A binder for this site on ribosomal protein S18-alanine N-acetyltransferase has to cover a chemically mixed surface. Strands and their adjoining loops present a tryptophan, valines and isoleucines alongside glutamates and small hydroxyl-bearing residues, and the problem is to bury the nonpolar groups without leaving polar ones short of water or a partner. All structures and binding effects here are computed rather than measured, and may be mistaken.

Target sequence: MALNNVNLGYTREFTKRDLNQVMEIAESSFSEYYSNGLIMDLHKSWPQAFRVYVFGDRIIGFIVGSKVNSEEARVLLLAVDENYRGMGIGRLLLDEFLQLCLRENIISVRLEVRTDNDRAISFYKKLGFVITARMKAYYSDSSDAFTMWKVI

Starting design, a 69-residue minibinder: EREYEKHGIKARVVRLLANMYGAGEVVDAEYDEKTKKLYLYFEDGSEITLKLNENKQITEIEFEPADER

Predicted complex (target, then binder):
């Protein structure tokens, strides 16, 4: 079954040695700036929710999550190297995050996405997320976000 | 059994939705079989509409806030 891309690579928890490669993917994927310190703090807050997809010695994608409260979690960052998109890596990372949430008795997950990012919106909709709100001037460049949400 | 439970929406999900939009307690619910929409009415006069697919999963949410009182 090709859904998981098992023969191409594997997932594991982020470690500090991955930081530079994760930062490179983040810089190419997001308009927002994320400092090294912030990324390391996010890892410390919920290490199991910071996962990378590895192929050979390269980081191809990653996910970072956080808890909002005992019943709700948030996808903070999800990105895949642009040369490896369309291979199910983002779905694999998100599915693993959702399974972690289920094991920790979390019942819903939310995220924010730029309103003009049709690819990301379509991706999340296919995975059962729904748009719940539009937040005006959410990003540093004053662009809007959709809040998306899923019951798990 | 509450009307929304008949359509696969648990009370805890209704509570989460109410908290999300700052609504109060749910006071009524109606389901429109033709449109597959579940309407939730809250004590503050606000409304949440849920579009459901055939597996009773939420596919769309609309919120109508209450008028200023």
């Amino acid at each position: 079954m090709a859904l998981n891309n098992v023969n191409l690579g594997y997932t594991r928890e982020f470690t500090k040695r991955d930081l530079n490669q994760v930062m490179e993917i983040a810089e190419s994927s997001f308009s927002e700036y994320y400092s090294n310190g912030l990324i390391m703090d996010l890892h410390k807050s919920w290490p199991q929710a910071f996962r990378v997809y590895v192929f050979g010695d390269r980081i191809i994608g990653f996910i970072v999550g956080s808890k909002v409260n005992s019943e709700e979690a948030r996808v903070l960052l999800l990105a895949v190297d642009e040369n490896y998109r369309g291979m199910g890596i983002g779905r694999l990372l998100l599915d693993e995050f959702l399974q972690l949430c289920l094991r920790e008795n979390i019942i819903s997950v939310r995220l924010e996405v730029r309103t003009d990012n049709d690819r990301a919106i379509s991706f999340y909709k296919k995975l059962g997320f729904v748009i719940t709100a539009r937040m005006k001037a959410y990003y540093s460049d004053s662009s809007d976000a959709f809040t998306m949400w899923k019951v798990i | 059994e509450r009307e929304y439970e008949k359509h696969g929406i648990k009370a805890r999900v209704v509570r989460l939705l109410a908290n999300m939009y700052g609504a109060g307690e749910v006071v009524d619910a109606e389901y429109d079989e033709k449109t597959k929409k579940l309407y939730l009415y809250f004590e503050d006069g606000s409304e949440i509409t849920l579009k459901l697919n055939e597996n009773k999963q939420i596919t769309e949410i609309e919120f109508e806030p209450a008028d200023e009182r």

The starting binder meets the target through R12, V13, R15, L16, L17, M20 and Y21 in its second helix, and I61 in its fourth strand. Each variant makes one change to the running best, which at first is this design.

## Variant 1: V13E

The binder's V13, in helix 2, rests against the target's V151. The prediction for V13E is a large regression from the running best. The variant has no reliable placement on the target, probably because a carboxylate is costly to strip of water beside a nonpolar side chain.

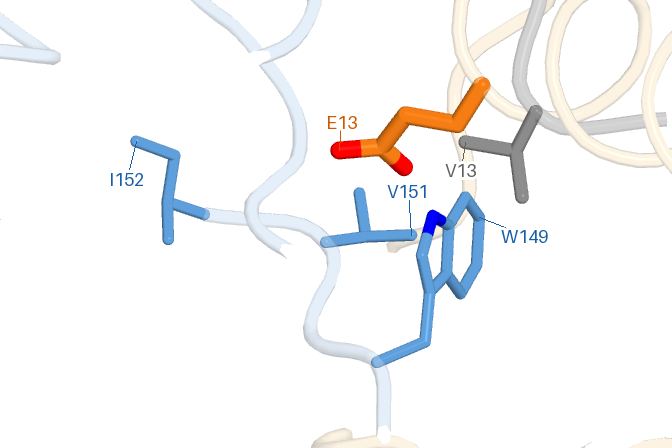
V13E near the target's W149, V151 and I152, with the old side chain in gray, the new one in orange and target residues in blue. The close-ups each come from a single predicted structure, whose polar contacts are dashed; some don't hold up in repeat predictions, and the text doesn't count them.

## Variant 2: T59L

In strand 4, the binder's T59 only grazes the target's V130. In silico, T59L should not appreciably alter affinity. Leucine makes the same marginal contact, which suggests that its extra nonpolar surface finds little to cover. Threonine stays.

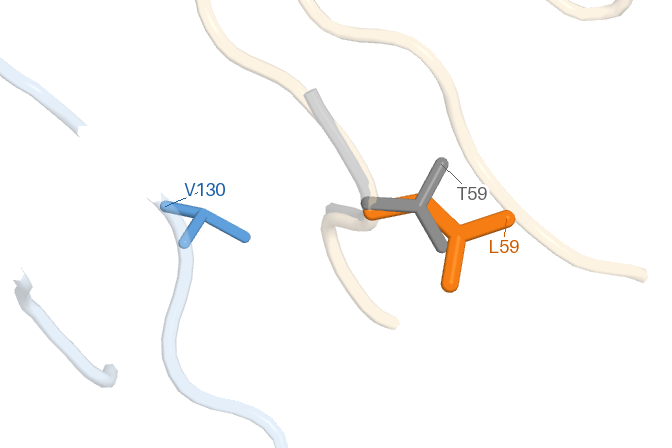
T59L beside the target's V130.

## Variant 3: R15Y

The binder's R15, in helix 2, forms a salt bridge with the target's E71. With R15Y, the binder is expected to bind less tightly. No dependable model of the complex emerges, so this variant alone cannot separate the loss of charge from the difficulty of fitting a rigid ring.

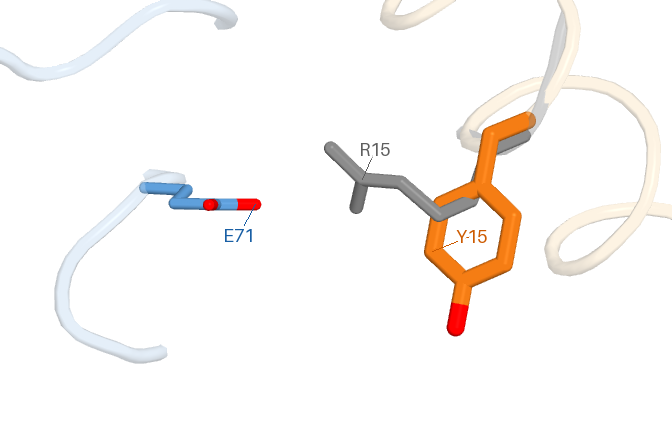
R15Y beside the target's E71.

## Variant 4: Y21I

Further along helix 2, the binder's Y21 hydrogen-bonds to the backbone of the target's T132. Computationally, Y21I is predicted to weaken binding, and the binder's position becomes uncertain. Isoleucine lacks both the hydroxyl and the aromatic ring, and either loss could be responsible.

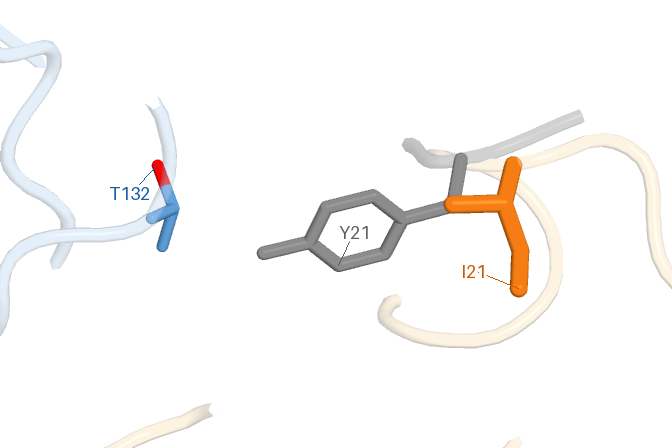
Y21I beside the target's T132.

## Variant 5: Y21F

Y21F keeps the binder's ring and removes only the hydroxyl that bonds to the target's T132 backbone. The predicted result is essentially no change from the running best, so tyrosine stays. Phenylalanine makes only light contact with T132. The hydrogen bond therefore seems dispensable, and isoleucine's cost more likely comes from replacing a large, flat ring with a short, branched side chain.

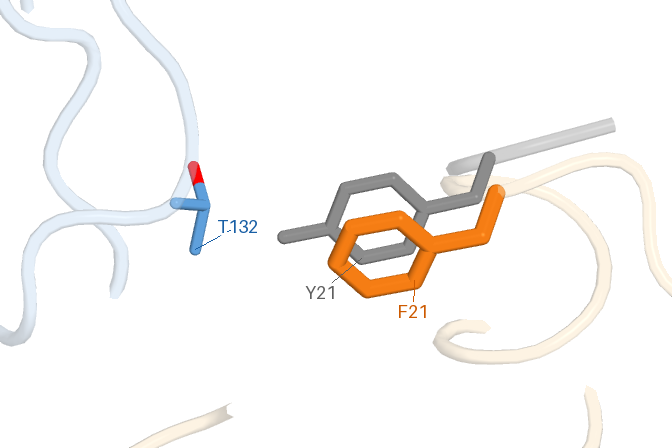
Y21F beside the target's T132.

## Variant 6: I61W

The binder's I61, in strand 4, lies against the target's V130 and W149. In silico, I61W should lower affinity sharply. The variant cannot be placed with confidence. A plausible reason is that the indole is too large for the space isoleucine occupies and holds the two surfaces apart.

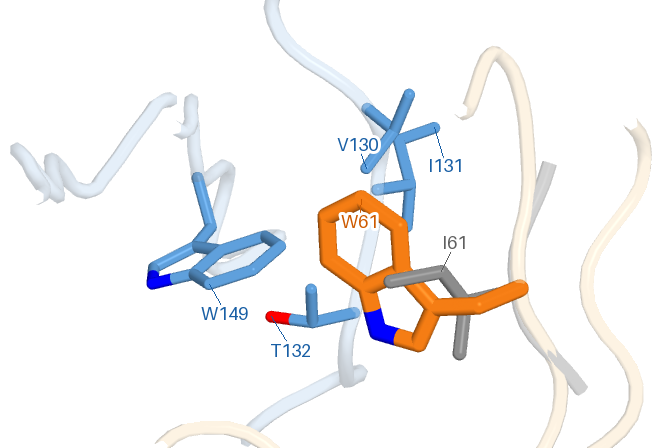
I61W laid onto the earlier design's pose, with the target's V130, I131, T132 and W149.

## Variant 7: I58W

From a binder loop, I58 just brushes the target's V130 and W149. With I58W, the binder is expected to bind much less tightly. Again there is no trustworthy bound arrangement. Crowding is a likely cause, since a light contact need not mean there is room for a much larger side chain.

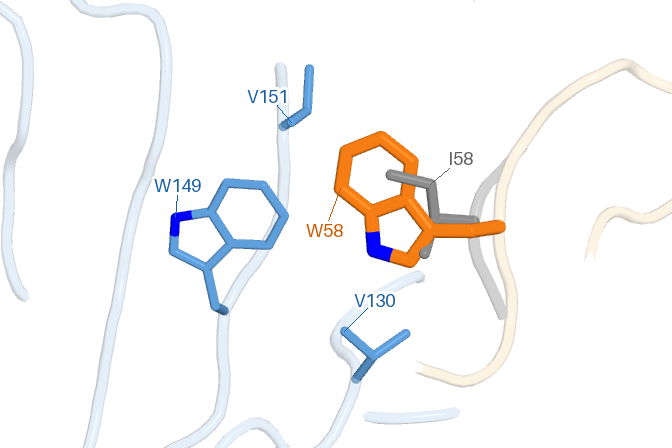
I58W laid onto the earlier design's pose, with the target's V130, W149 and V151.

## Variant 8: R15A

R15A cuts the binder arginine that pairs with the target's E71 back to a methyl group. The change is predicted to leave binding about the same, and arginine stays. Alanine makes no lasting contact with the target, so the salt bridge appears to contribute little, as is common for ion pairs exposed to water. The penalty for R15Y probably comes from the added ring rather than the missing charge.

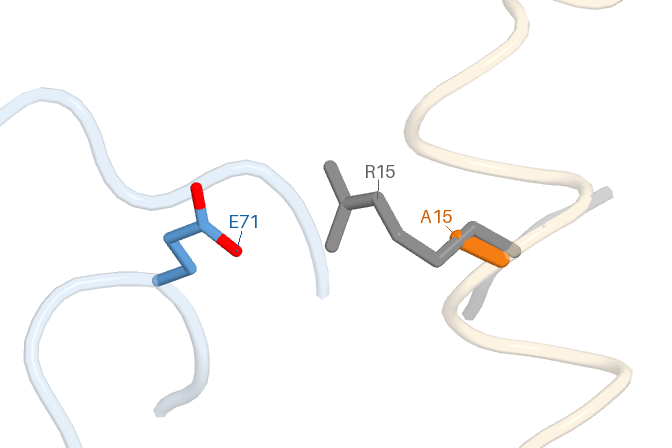
R15A beside the target's E71.

## Variant 9: I61L

I61L swaps the strand 4 isoleucine, which contacts the target's V130 and W149, for its isomer. The prediction is a large improvement on the running best, and the change is carried forward. The binder's L61 keeps W149 but now meets the target's T132 in place of V130, while the binder's I58 settles against W149. Moving the branch one carbon outward seems to let the strand and loop seat better, without the bulk that tryptophan brings.

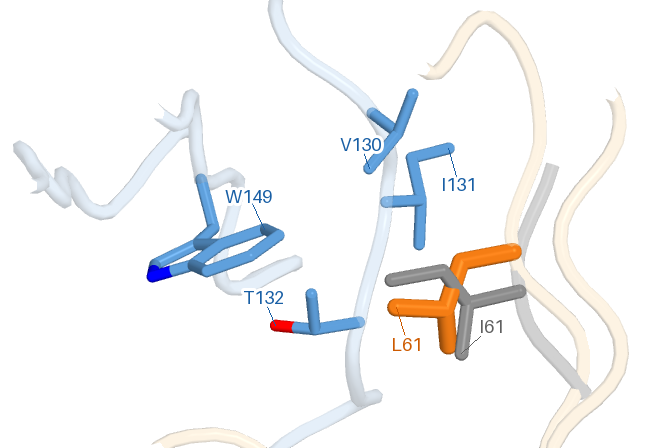
I61L among the target's V130, I131, T132 and W149.

## Variant 10: L16I

The binder's L16, in helix 2, sits against the target's I107. In silico, L16I should raise affinity, and it joins I61L in the running best. Isoleucine retains I107 and adds the target's E72 and W149, and the binder's V13 now reaches W149 too. The likely gain is a closer fit around that tryptophan. This swap is the reverse of the one at position 61, so the preferred branching appears to depend on local shape.

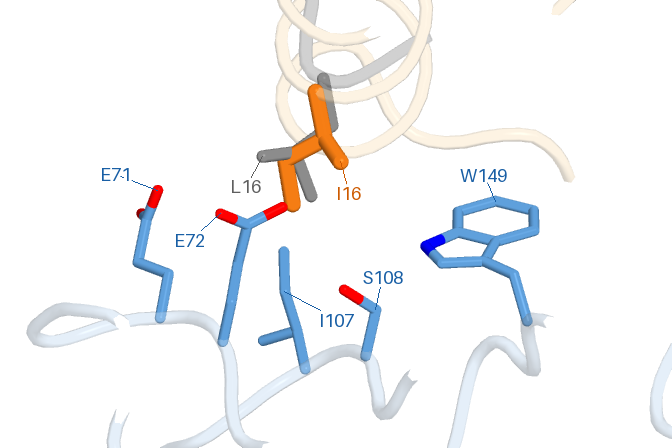
L16I among the target's E71, E72, I107, S108 and W149.

## Variant 11: Y21H

In the running best, the binder's Y21 both leans on the target's T132 and hydrogen-bonds to its backbone. With Y21H, the binder is expected to bind far less tightly. Histidine hardly reaches T132, but the same is true of the phenylalanine tolerated in the starting design, so the contacts do not explain the difference. The position may need a larger, less polar ring than imidazole.

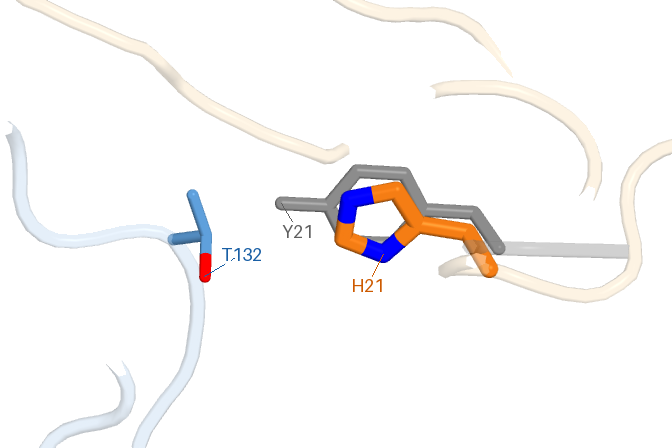
Y21H beside the target's T132.

## Variant 12: E54S

E54 lies in a binder loop and has no persistent contact with the target. The calculations predict that E54S leaves binding roughly unchanged, and it is not kept. Serine finds no partner either, consistent with a position outside the interface.

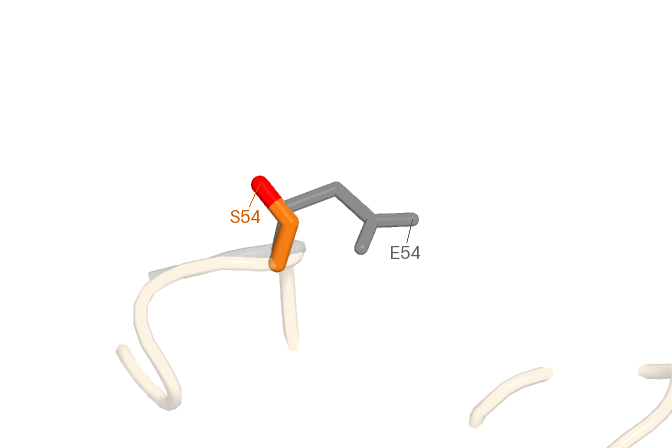
E54S, with no target residue close enough to be drawn.

## Variant 13: E30K

E30K reverses the charge of a residue in the binder's first strand that does not steadily engage the target. The predicted result is no real change from the running best, which keeps glutamate. Lysine also stays clear of the target, presumably too far from the site's glutamates to benefit from them.

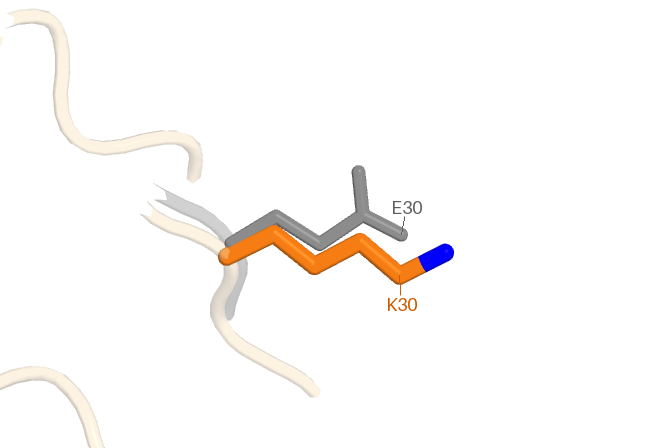
E30K, with no target residue near enough to appear.

## Variant 14: V13D

The binder's V13 now touches both W149 and V151 of the target. In silico, V13D should lower affinity greatly. As with glutamate, no well-defined complex results. Two acids of different lengths fare alike, which points to the cost of pressing a charge against this nonpolar patch.

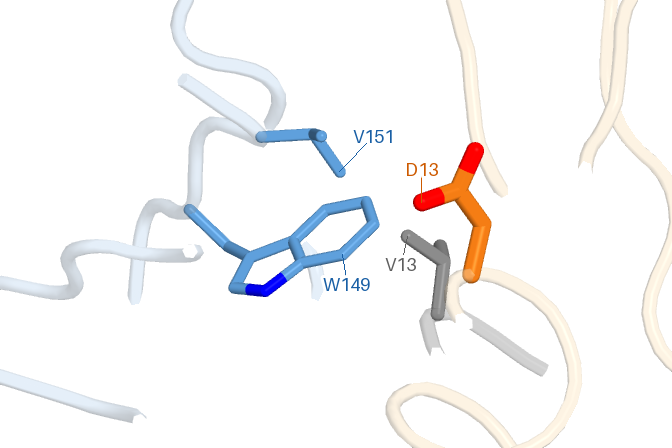
V13D beside the target's W149 and V151.

## Variant 15: R12L

In helix 2, the binder's R12 lies against the target's I107. With R12L, the binder is expected to bind much less tightly. Leucine contacts both I107 and the target's E71, but the binder's I16 loses its contact with the target's E72. A branched nonpolar group against E71 may shift the helix or hinder that carboxylate's hydration, so an added contact need not be a gain.

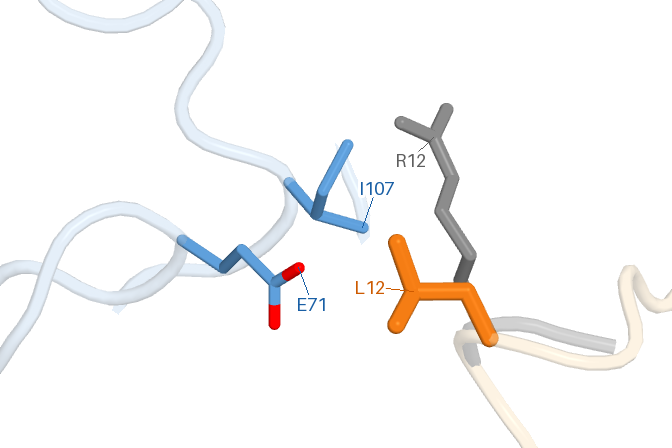
R12L beside the target's E71 and I107.

## Variant 16: I58M

The binder's loop residue I58 by now rests on the target's V130 and W149. Computationally, I58M is predicted to weaken binding. Methionine holds only W149, and in helix 2 the binder's V13 and I16 lose the target's W149 and E72, respectively. Taken with I58W, this suggests that compact isoleucine helps seat the whole binding face in a way that longer or bulkier side chains do not.

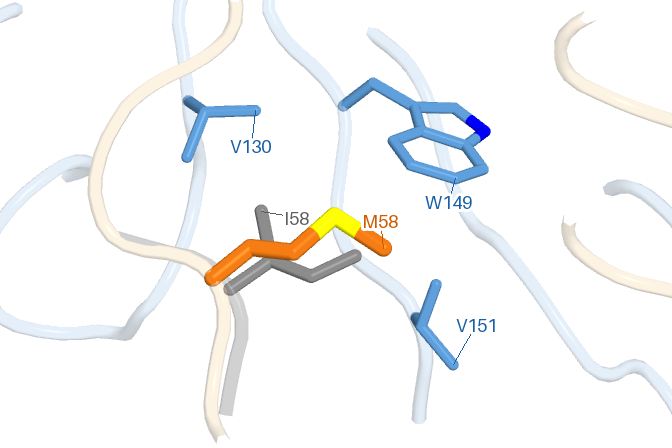
I58M near the target's V130, W149 and V151.

## Variant 17: R12P

R12P puts proline in place of the helix 2 arginine that contacts the target's I107. The prediction is an improvement on the running best, and the change is kept. Proline only skims I107, while the binder's I16 retains the contact with the target's E72 that is lost in R12L. The contacts alone do not account for the gain. Proline often disrupts helices, but here its small ring may restrain the backbone usefully without crowding the target's E71 as leucine might.

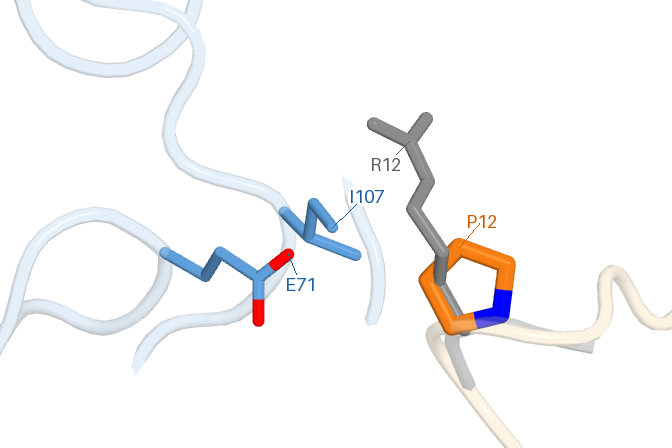
R12P beside the target's E71 and I107.

## The resulting design and what the target favors

The best design overall carries I61L, L16I and R12P. It is predicted to bind far better than the starting design, and its interface is modelled with confidence.

Final sequence: EREYEKHGIKAPVVRILANMYGAGEVVDAEYDEKTKKLYLYFEDGSEITLKLNENKQITELEFEPADER

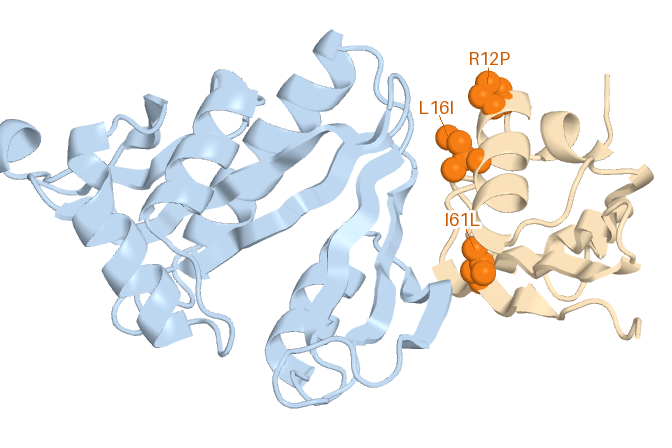
The whole final complex, with the target in pale blue, the binder in pale orange and the side chains that differ from the start as orange spheres.

The predictions favor a closely fitted nonpolar surface around the target's W149, supplied by the binder's V13, I16, L17, M20, I58 and L61. Shape matters even at equal size, with isoleucine preferred at binder position 16 and leucine at 61. Of the residues tried, valine is best at 13, facing the target's V151, and isoleucine at 58, facing its V130. The binder's L17 and M20 are never varied, so their roles rest on modelled contacts alone.

Around this core, the predictions favor tyrosine or phenylalanine at binder position 21, near the target's T132, and proline over arginine or leucine at 12. The hydrogen bond from position 21 and the salt bridge from 15 each appear optional, at least in the starting design, and the changes tried at 30, 54 and 59 make little difference. The binder residues to avoid, on these predictions, are acids at 13, tryptophan at 58 or 61, methionine at 58, leucine at 12, tyrosine at 15, and isoleucine or histidine at 21.